Side-chain replacements in a minibinder for a DNA methyltransferase

The target is a site-specific DNA-methyltransferase (adenine-specific).

Target sequence: MTAAVRARPFLKWAGGKGQLLTQIEQRLPEELIGGQIRRYVEPFIGGGAVFLHVAQRYAIEQFVLFDINRELVLAYRTIQRAVEALIVRLSELERLYYAEPPEERRAFFYRVRTRFNAGIEAIDFERFDDRWIERTAQLIFLNRTCYNGLFRTNAHSQFNVPFGRYRQPTICMGDNLQAVAAVLARARIESGDFTASAPLADRHSFFYFDPPYRPISKTARFTAYSAQRFDDAAQLRLAEFYRQLHTTGAYLLLSNSDPRNGDPEDDFFERAYAGFAIERVSASRMVNCNANRRGAISELLIANYCVNGL

Starting binder: MAKFSEFNRDDLIYIIIALLSKIFGEPDDKEEYKALSKMSKQELIALIKKIWRHYGGFTPPNPD

Predicted structure:
Amino acid sequence: MTAAVRARPFLKWAGGKGQLLTQIEQRLPEELIGGQIRRYVEPFIGGGAVFLHVAQRYAIEQFVLFDINRELVLAYRTIQRAVEALIVRLSELERLYYAEPPEERRAFFYRVRTRFNAGIEAIDFERFDDRWIERTAQLIFLNRTCYNGLFRTNAHSQFNVPFGRYRQPTICMGDNLQAVAAVLARARIESGDFTASAPLADRHSFFYFDPPYRPISKTARFTAYSAQRFDDAAQLRLAEFYRQLHTTGAYLLLSNSDPRNGDPEDDFFERAYAGFAIERVSASRMVNCNANRRGAISELLIANYCVNGL
Amino acid sequence: MAKFSEFNRDDLIYIIIALLSKIFGEPDDKEEYKALSKMSKQELIALIKKIWRHYGGFTPPNPD
Repeated sequence: MTAAVRARPFLKWAGGKGQLLTQIEQRLPEELIGGQIRRYVEPFIGGGAVFLHVAQRYAIEQFVLFDINRELVLAYRTIQRAVEALIVRLSELERLYYAEPPEERRAFFYRVRTRFNAGIEAIDFERFDDRWIERTAQLIFLNRTCYNGLFRTNAHSQFNVPFGRYRQPTICMGDNLQAVAAVLARARIESGDFTASAPLADRHSFFYFDPPYRPISKTARFTAYSAQRFDDAAQLRLAEFYRQLHTTGAYLLLSNSDPRNGDPEDDFFERAYAGFAIERVSASRMVNCNANRRGAISELLIANYCVNGL
Repeated sequence: MAKFSEFNRDDLIYIIIALLSKIFGEPDDKEEYKALSKMSKQELIALIKKIWRHYGGFTPPNPD
């Protein structure tokens, strides 16, 4: 117990915050660092890397976390409310998995996936019960053993990512789950659209926005194979929401893709966030072989307050 | 980690859907599956590699 376990995201979340987290840390408002921010809000919590980082380093009274994905919210709430029972169940899944001969582990994965997908009808997403513990254990198990650690459940709560064939995945990280639960003790976790966060905005609030990335200007090459998702209309709706929150005195920081990675003349964000500080930072999520300069891309950080380097 | 050649077409389709969902948000699964199901296995593999090359957010599996 001499080394404190720092809480890290409990799901493998592709493109964690790694290098971007360092850039975000350097650009936190002085009011947050100085303890003047009372409320921290993430309208798109996802894997929670920035939340966990801030919550463990700065004095903030309240955290409010939103996500549209009800399965993710259920997992956060289960850790918050029942982490010890979750660890017991997840450890049991891990033990049963490793009790299988290696050639049978694929079948074990697909049995768990089938149970997870079939179990949605029994879940009350509004009222905690023991079924949340089993569901969260199955979700973490699937995430740790599926291809490339992709966390994904669709709007119908279906997990469809195939088996990853890892030799010895770490499935139950009990110390980390306990650390995450401790951080979540001061958090309110809500299922909903980002607009549900509007009432929380005031001059003592800090908002970090990590929305789905805008497709690069060459999206026609991708959209030949997929429908638009968080499209330009949604990005503009978010920009208008950001501008609305600015008038409350709230401190706002938003990250997004840099479309100039694909088209140097793309000024979408400059137009959408006109009047706010837009900074391009060198960051990469899961870049190849840690050759940061070769695999790195720029990302945008958009702030409504003065950032270092005035 | 499994090579792309070890996945059937449905697995490749759901890998693509999951990758795009994490980058760009949630799709209509039925519409996206329908569009992707028209592609050969080789075309699906090429699309995964294109997504990784362009966004850099995921380490590709060991290619064949």

Every structure and binding effect described here is computed, not measured.

Problem. P27W replaces the binder's loop residue Pro27, which rests against target Arg229. Would you keep this mutant or drop it?

Solution. Either way; predicted binding hardly shifts, and the starting design remains the incumbent, the best so far. Trp27 reaches target Tyr225 and Gln228 as well as Arg229, but the wider contact brings no evident gain.

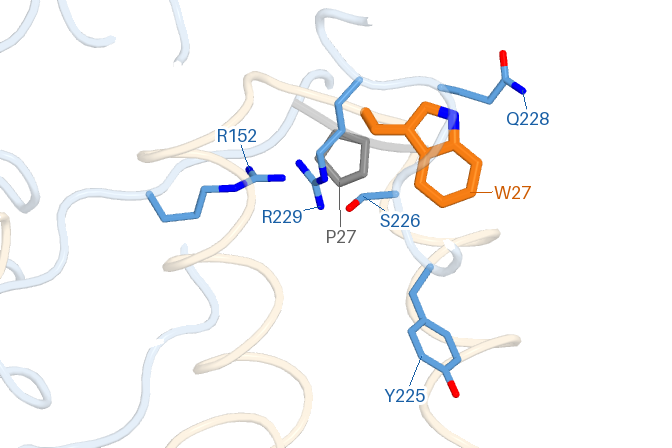
P27W, with the old side chain gray, the new one orange, and target residues including Tyr225, Gln228 and Arg229 blue. Here and below, any dashes link polar atoms that lie close in one sampled model; the description keeps to bonds found in a majority of the models.

Problem. P27G removes the side chain of the same proline beside target Arg229. Should you expect it to leave binding intact, or change it?

Solution. Expect a change for the better, making this mutant the incumbent. Gly27 only grazes the target, but binder Asp28 gains a backbone hydrogen bond to target Ser226, and binder Phe24 meets target Thr223. A few other contacts are lost, yet glycine's flexibility may let the loop settle more favorably.

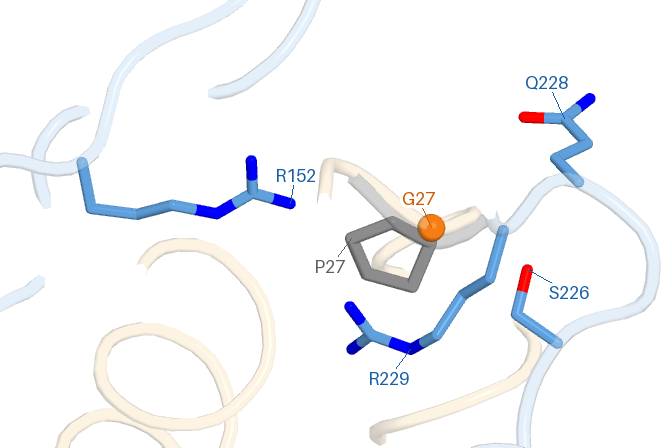
P27G near target Arg152, Ser226, Gln228 and Arg229.

Problem. G27D puts an acid in place of that glycine, which skims target Arg152, Gln228 and Arg229. Would you expect it to destabilize the complex?

Solution. Yes, the complex is predicted to be less stable, so Gly27 stays. Asp27 touches target Gln228 and Arg229, and its backbone hydrogen-bonds to Arg152, but binder Phe24 loses its packing against target Tyr213 and Thr223. With glycine ahead of proline, tryptophan and aspartate, backbone freedom seems to matter more here than side-chain contact.

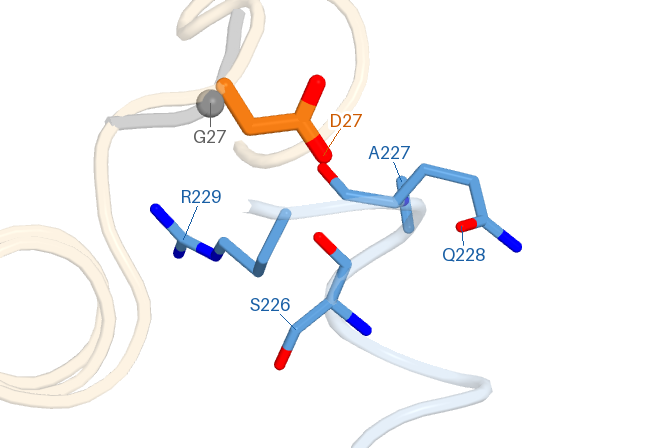
G27D near target Ser226, Ala227, Gln228 and Arg229.

Problem. F4L replaces the binder's loop residue Phe4, which only brushes target Tyr147. Would you keep this mutant or drop it?

Solution. Keep it; predicted binding improves, and Leu4 joins the incumbent. Leucine nestles against target Tyr147, perhaps because its smaller, branched side chain fits where a rigid ring cannot. Distant hydrogen bonds also appear, including one from binder Asp29 to target Asn154.

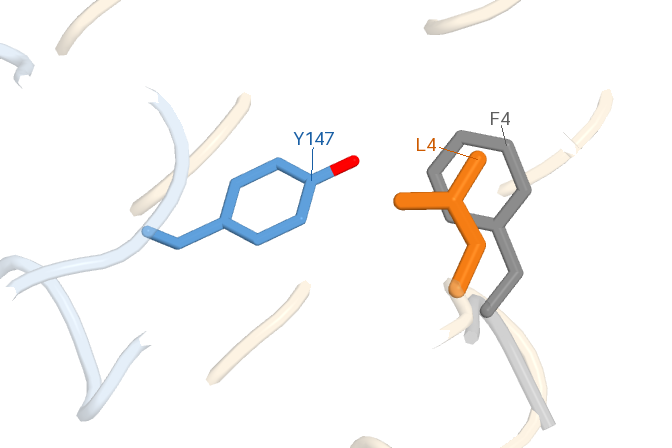
F4L beside target Tyr147.

Problem. A18D alters the binder's first helix, where Ala18 lies against target Leu150 and Arg152. Should you expect binding to stay intact, or change?

Solution. Expect a large change for the worse; Ala18 stays. Asp18 keeps both neighbors, adds target Val161 and hydrogen-bonds to the Arg152 backbone. Forcing a larger, charged group against a leucine probably costs far more than that bond repays.

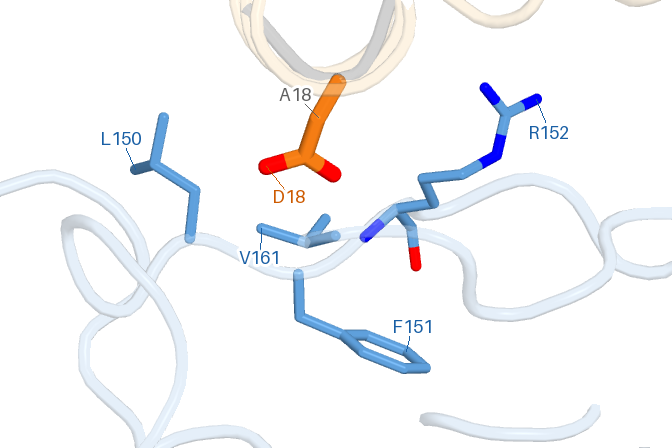
A18D among target Leu150, Phe151, Arg152 and Val161.

Problem. M1Q and G56P change two binder loop positions together. Met1 contacts target Tyr147 and Tyr166, while Gly56 scarcely reaches target Arg285 and Arg294. Would you expect the pair to destabilize the complex?

Solution. No, the modelled complex is stabilized, and both replacements enter the incumbent. Gln1 retains the tyrosine contacts and hydrogen-bonds to target Tyr166, while Pro56 meets target Ile297 and may stiffen its loop. Neither is tried alone, so the credit cannot be divided.

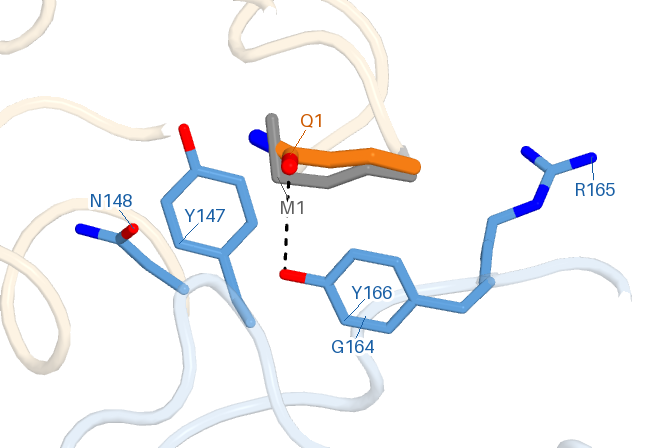
M1Q near target Tyr147, Asn148 and Tyr166.

Problem. D29N neutralizes Asp29, which forms a salt bridge from the binder's second helix to target Arg152. Would you keep this mutant or drop it?

Solution. Either way; computed binding is about the same, and the incumbent stands. Asn29 still touches target Arg152 without the salt bridge, suggesting that this charge pair contributes little.

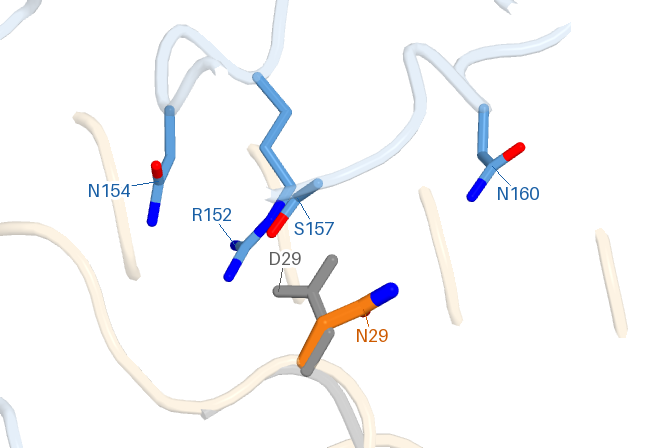
D29N near target Arg152 and Asn154.

Problem. A18Y and K50W introduce aromatic rings. Binder Ala18 adjoins target Leu150 and Arg152. Lys50, in the binder's third helix, touches target Phe222, hydrogen-bonds to the Lys218 backbone and sits near the like charge of Arg221. Should you expect binding to stay intact, or change?

Solution. Expect it to become far worse; neither replacement is kept. Tyr18 extends to target Phe159, Asn160 and Val161, hydrogen-bonding to the nearby backbone. Trp50 lies along target Ile216, Lys218 and Thr219 without lysine's hydrogen bond. Either could be responsible, though the aspartate result also suggests that binder position 18 needs a small side chain.

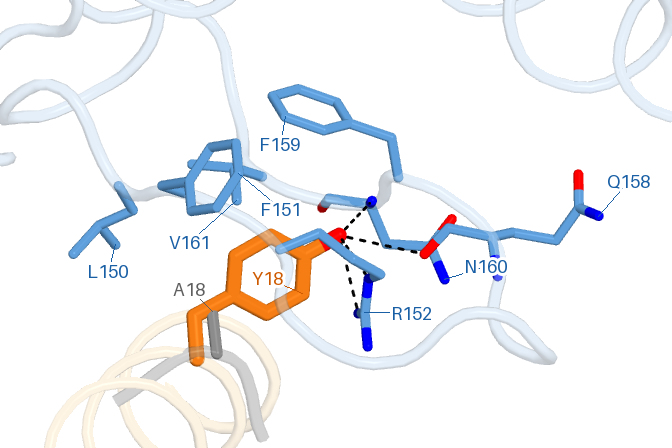
A18Y among target Leu150, Arg152, Phe159, Asn160 and Val161.

Problem. A2Y comes with D11V. The binder's loop residue Ala2 touches target Arg165 and shares a backbone hydrogen bond with Gly164, while its first-helix Asp11 rests on target Pro162. Would you expect the pair to destabilize the complex?

Solution. Yes, destabilization is predicted, and the incumbent stays. Val11 still meets target Pro162. Tyr2 spreads over target Phe163, Gly164 and Arg165 but loses the backbone bond. That loss may matter, although the two replacements cannot be judged separately.

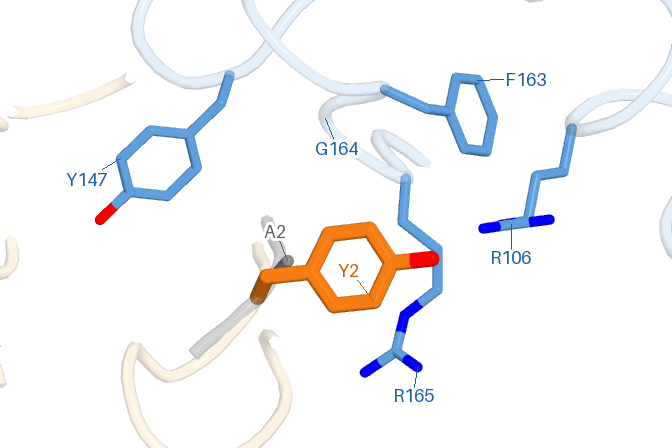
A2Y near target Phe163, Gly164 and Arg165.

Problem. F58Y adds a hydroxyl to the binder's loop residue Phe58, which covers target Ala14 and Gly15. Would you keep this mutant or drop it?

Solution. Either way; predicted binding holds steady, and Phe58 remains. Tyr58 has the same partners, so the shared ring probably supplies the contact.

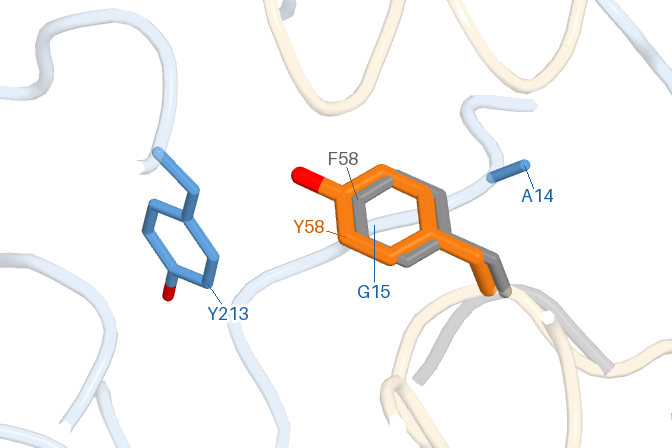
F58Y near target Ala14, Gly15 and Tyr213.

Problem. Y14N shrinks Tyr14, which leans from the binder's first helix onto target Asn160. Should you expect binding to stay intact, or change?

Solution. Expect it to stay essentially intact, leaving the incumbent in place. Asn14 also reaches target Asn160, so the ring appears dispensable.

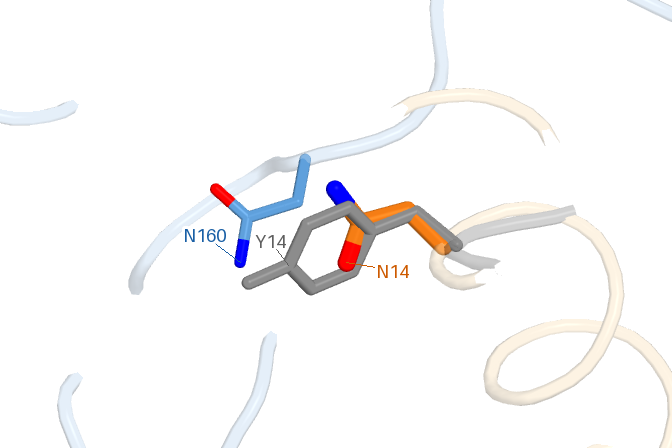
Y14N beside target Asn160.

Problem. F24W enlarges Phe24, which ends the binder's first helix against target Tyr213, Pro215 and Thr223. Would you expect it to destabilize the complex?

Solution. No, computed stability is much the same, and Phe24 stays. Trp24 adds target Thr219 and Phe222 and a backbone hydrogen bond with Phe230. Meanwhile, binder Glu31 loses its hydrogen bonds to target Ser226 and Ala227, possibly offsetting the gains.

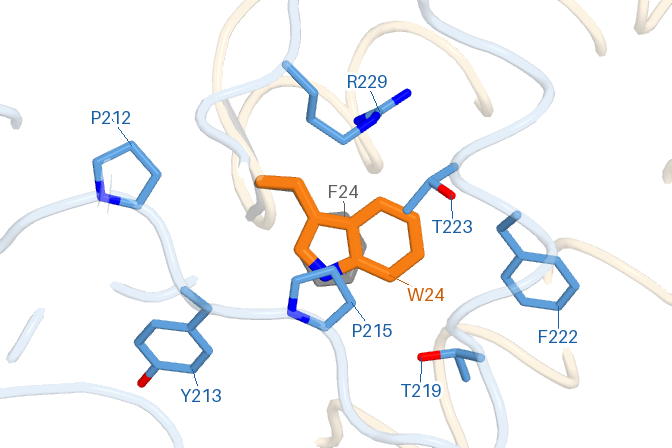
F24W among target Tyr213, Pro215, Thr219, Phe222 and Thr223.

Problem. L36Y replaces Leu36, which sits in the binder's second helix against target Tyr225. Would you keep this mutant or drop it?

Solution. Either way; modelled binding scarcely moves, and the incumbent stands. Tyr36 keeps that contact and hydrogen-bonds to the backbone of target Phe222, but binder Ile51 loses touch with the same phenylalanine. Gains and losses may cancel.

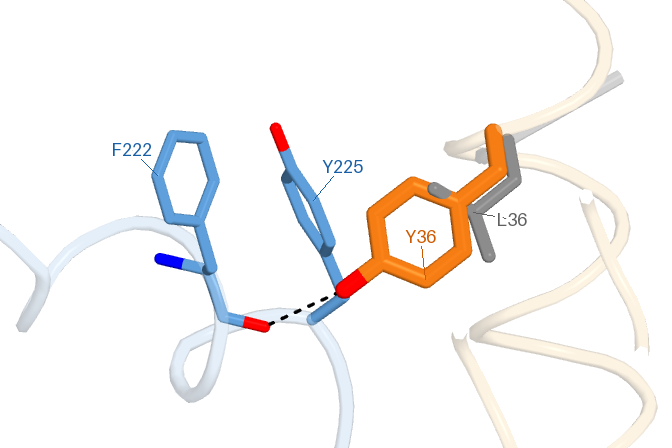
L36Y beside target Phe222 and Tyr225.

Problem. F24T comes with E32F. Binder Phe24 contacts target Tyr213, Pro215 and Thr223. Glu32, in the binder's second helix, touches target Tyr225 and Ser226 and forms a salt bridge with Arg229. Should you expect binding to stay intact, or change?

Solution. Expect it to stay about intact; neither replacement is carried forward. Thr24 retains only target Pro215, and Phe32 keeps the packing without the salt bridge. A new salt bridge from binder Glu26 to target Arg152 may compensate, but the contacts do not clearly explain this tolerance.

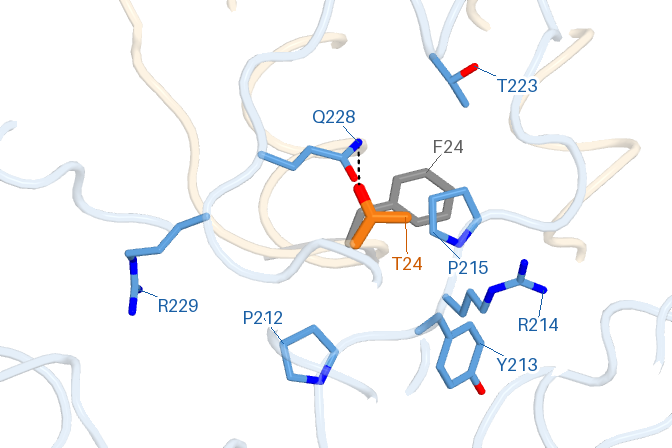
F24T near target Tyr213, Pro215 and Thr223.

The best design overall carries M1Q, F4L, P27G and G56P. It is predicted to bind far better than the start, with a confidently modelled interface.

Final binder: QAKLSEFNRDDLIYIIIALLSKIFGEGDDKEEYKALSKMSKQELIALIKKIWRHYPGFTPPNPD

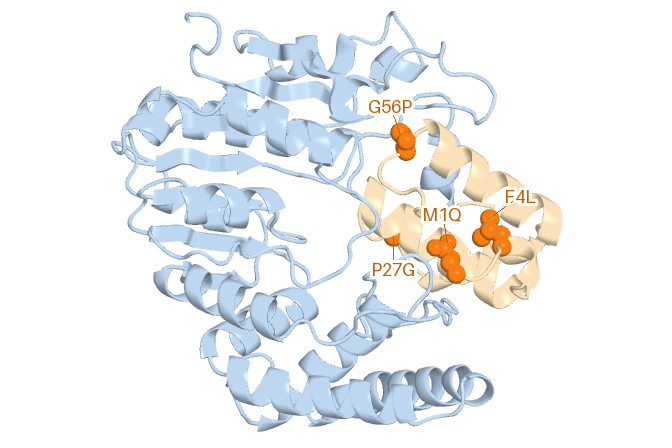
The final complex, with the target pale blue, the binder pale orange, and side chains that differ from the start as orange spheres.

Against this target, the predictions favor fit over added bulk. They prefer leucine at binder position 4 against target Tyr147, a small alanine at 18 against target Leu150 and Arg152, and a flexible glycine at 27. Binder Gln1 and Pro56 are favored as a pair, reaching target Tyr166 and Ile297 respectively. The modelled interface also rests on hydrophobic side chains that are never varied here: binder Phe7 and Ile15 on target Tyr147 and Pro162, and binder Leu20, Leu47 and Ile51 around target Phe222.

Binder positions 14, 24, 29, 36 and 58 tolerate the replacements tried without benefiting, as does 32 when changed along with 24. The predictions argue against aspartate at 18 or 27, probably against bulk at 18, and against the pairs A18Y with K50W and A2Y with D11V, even where these bring new contacts.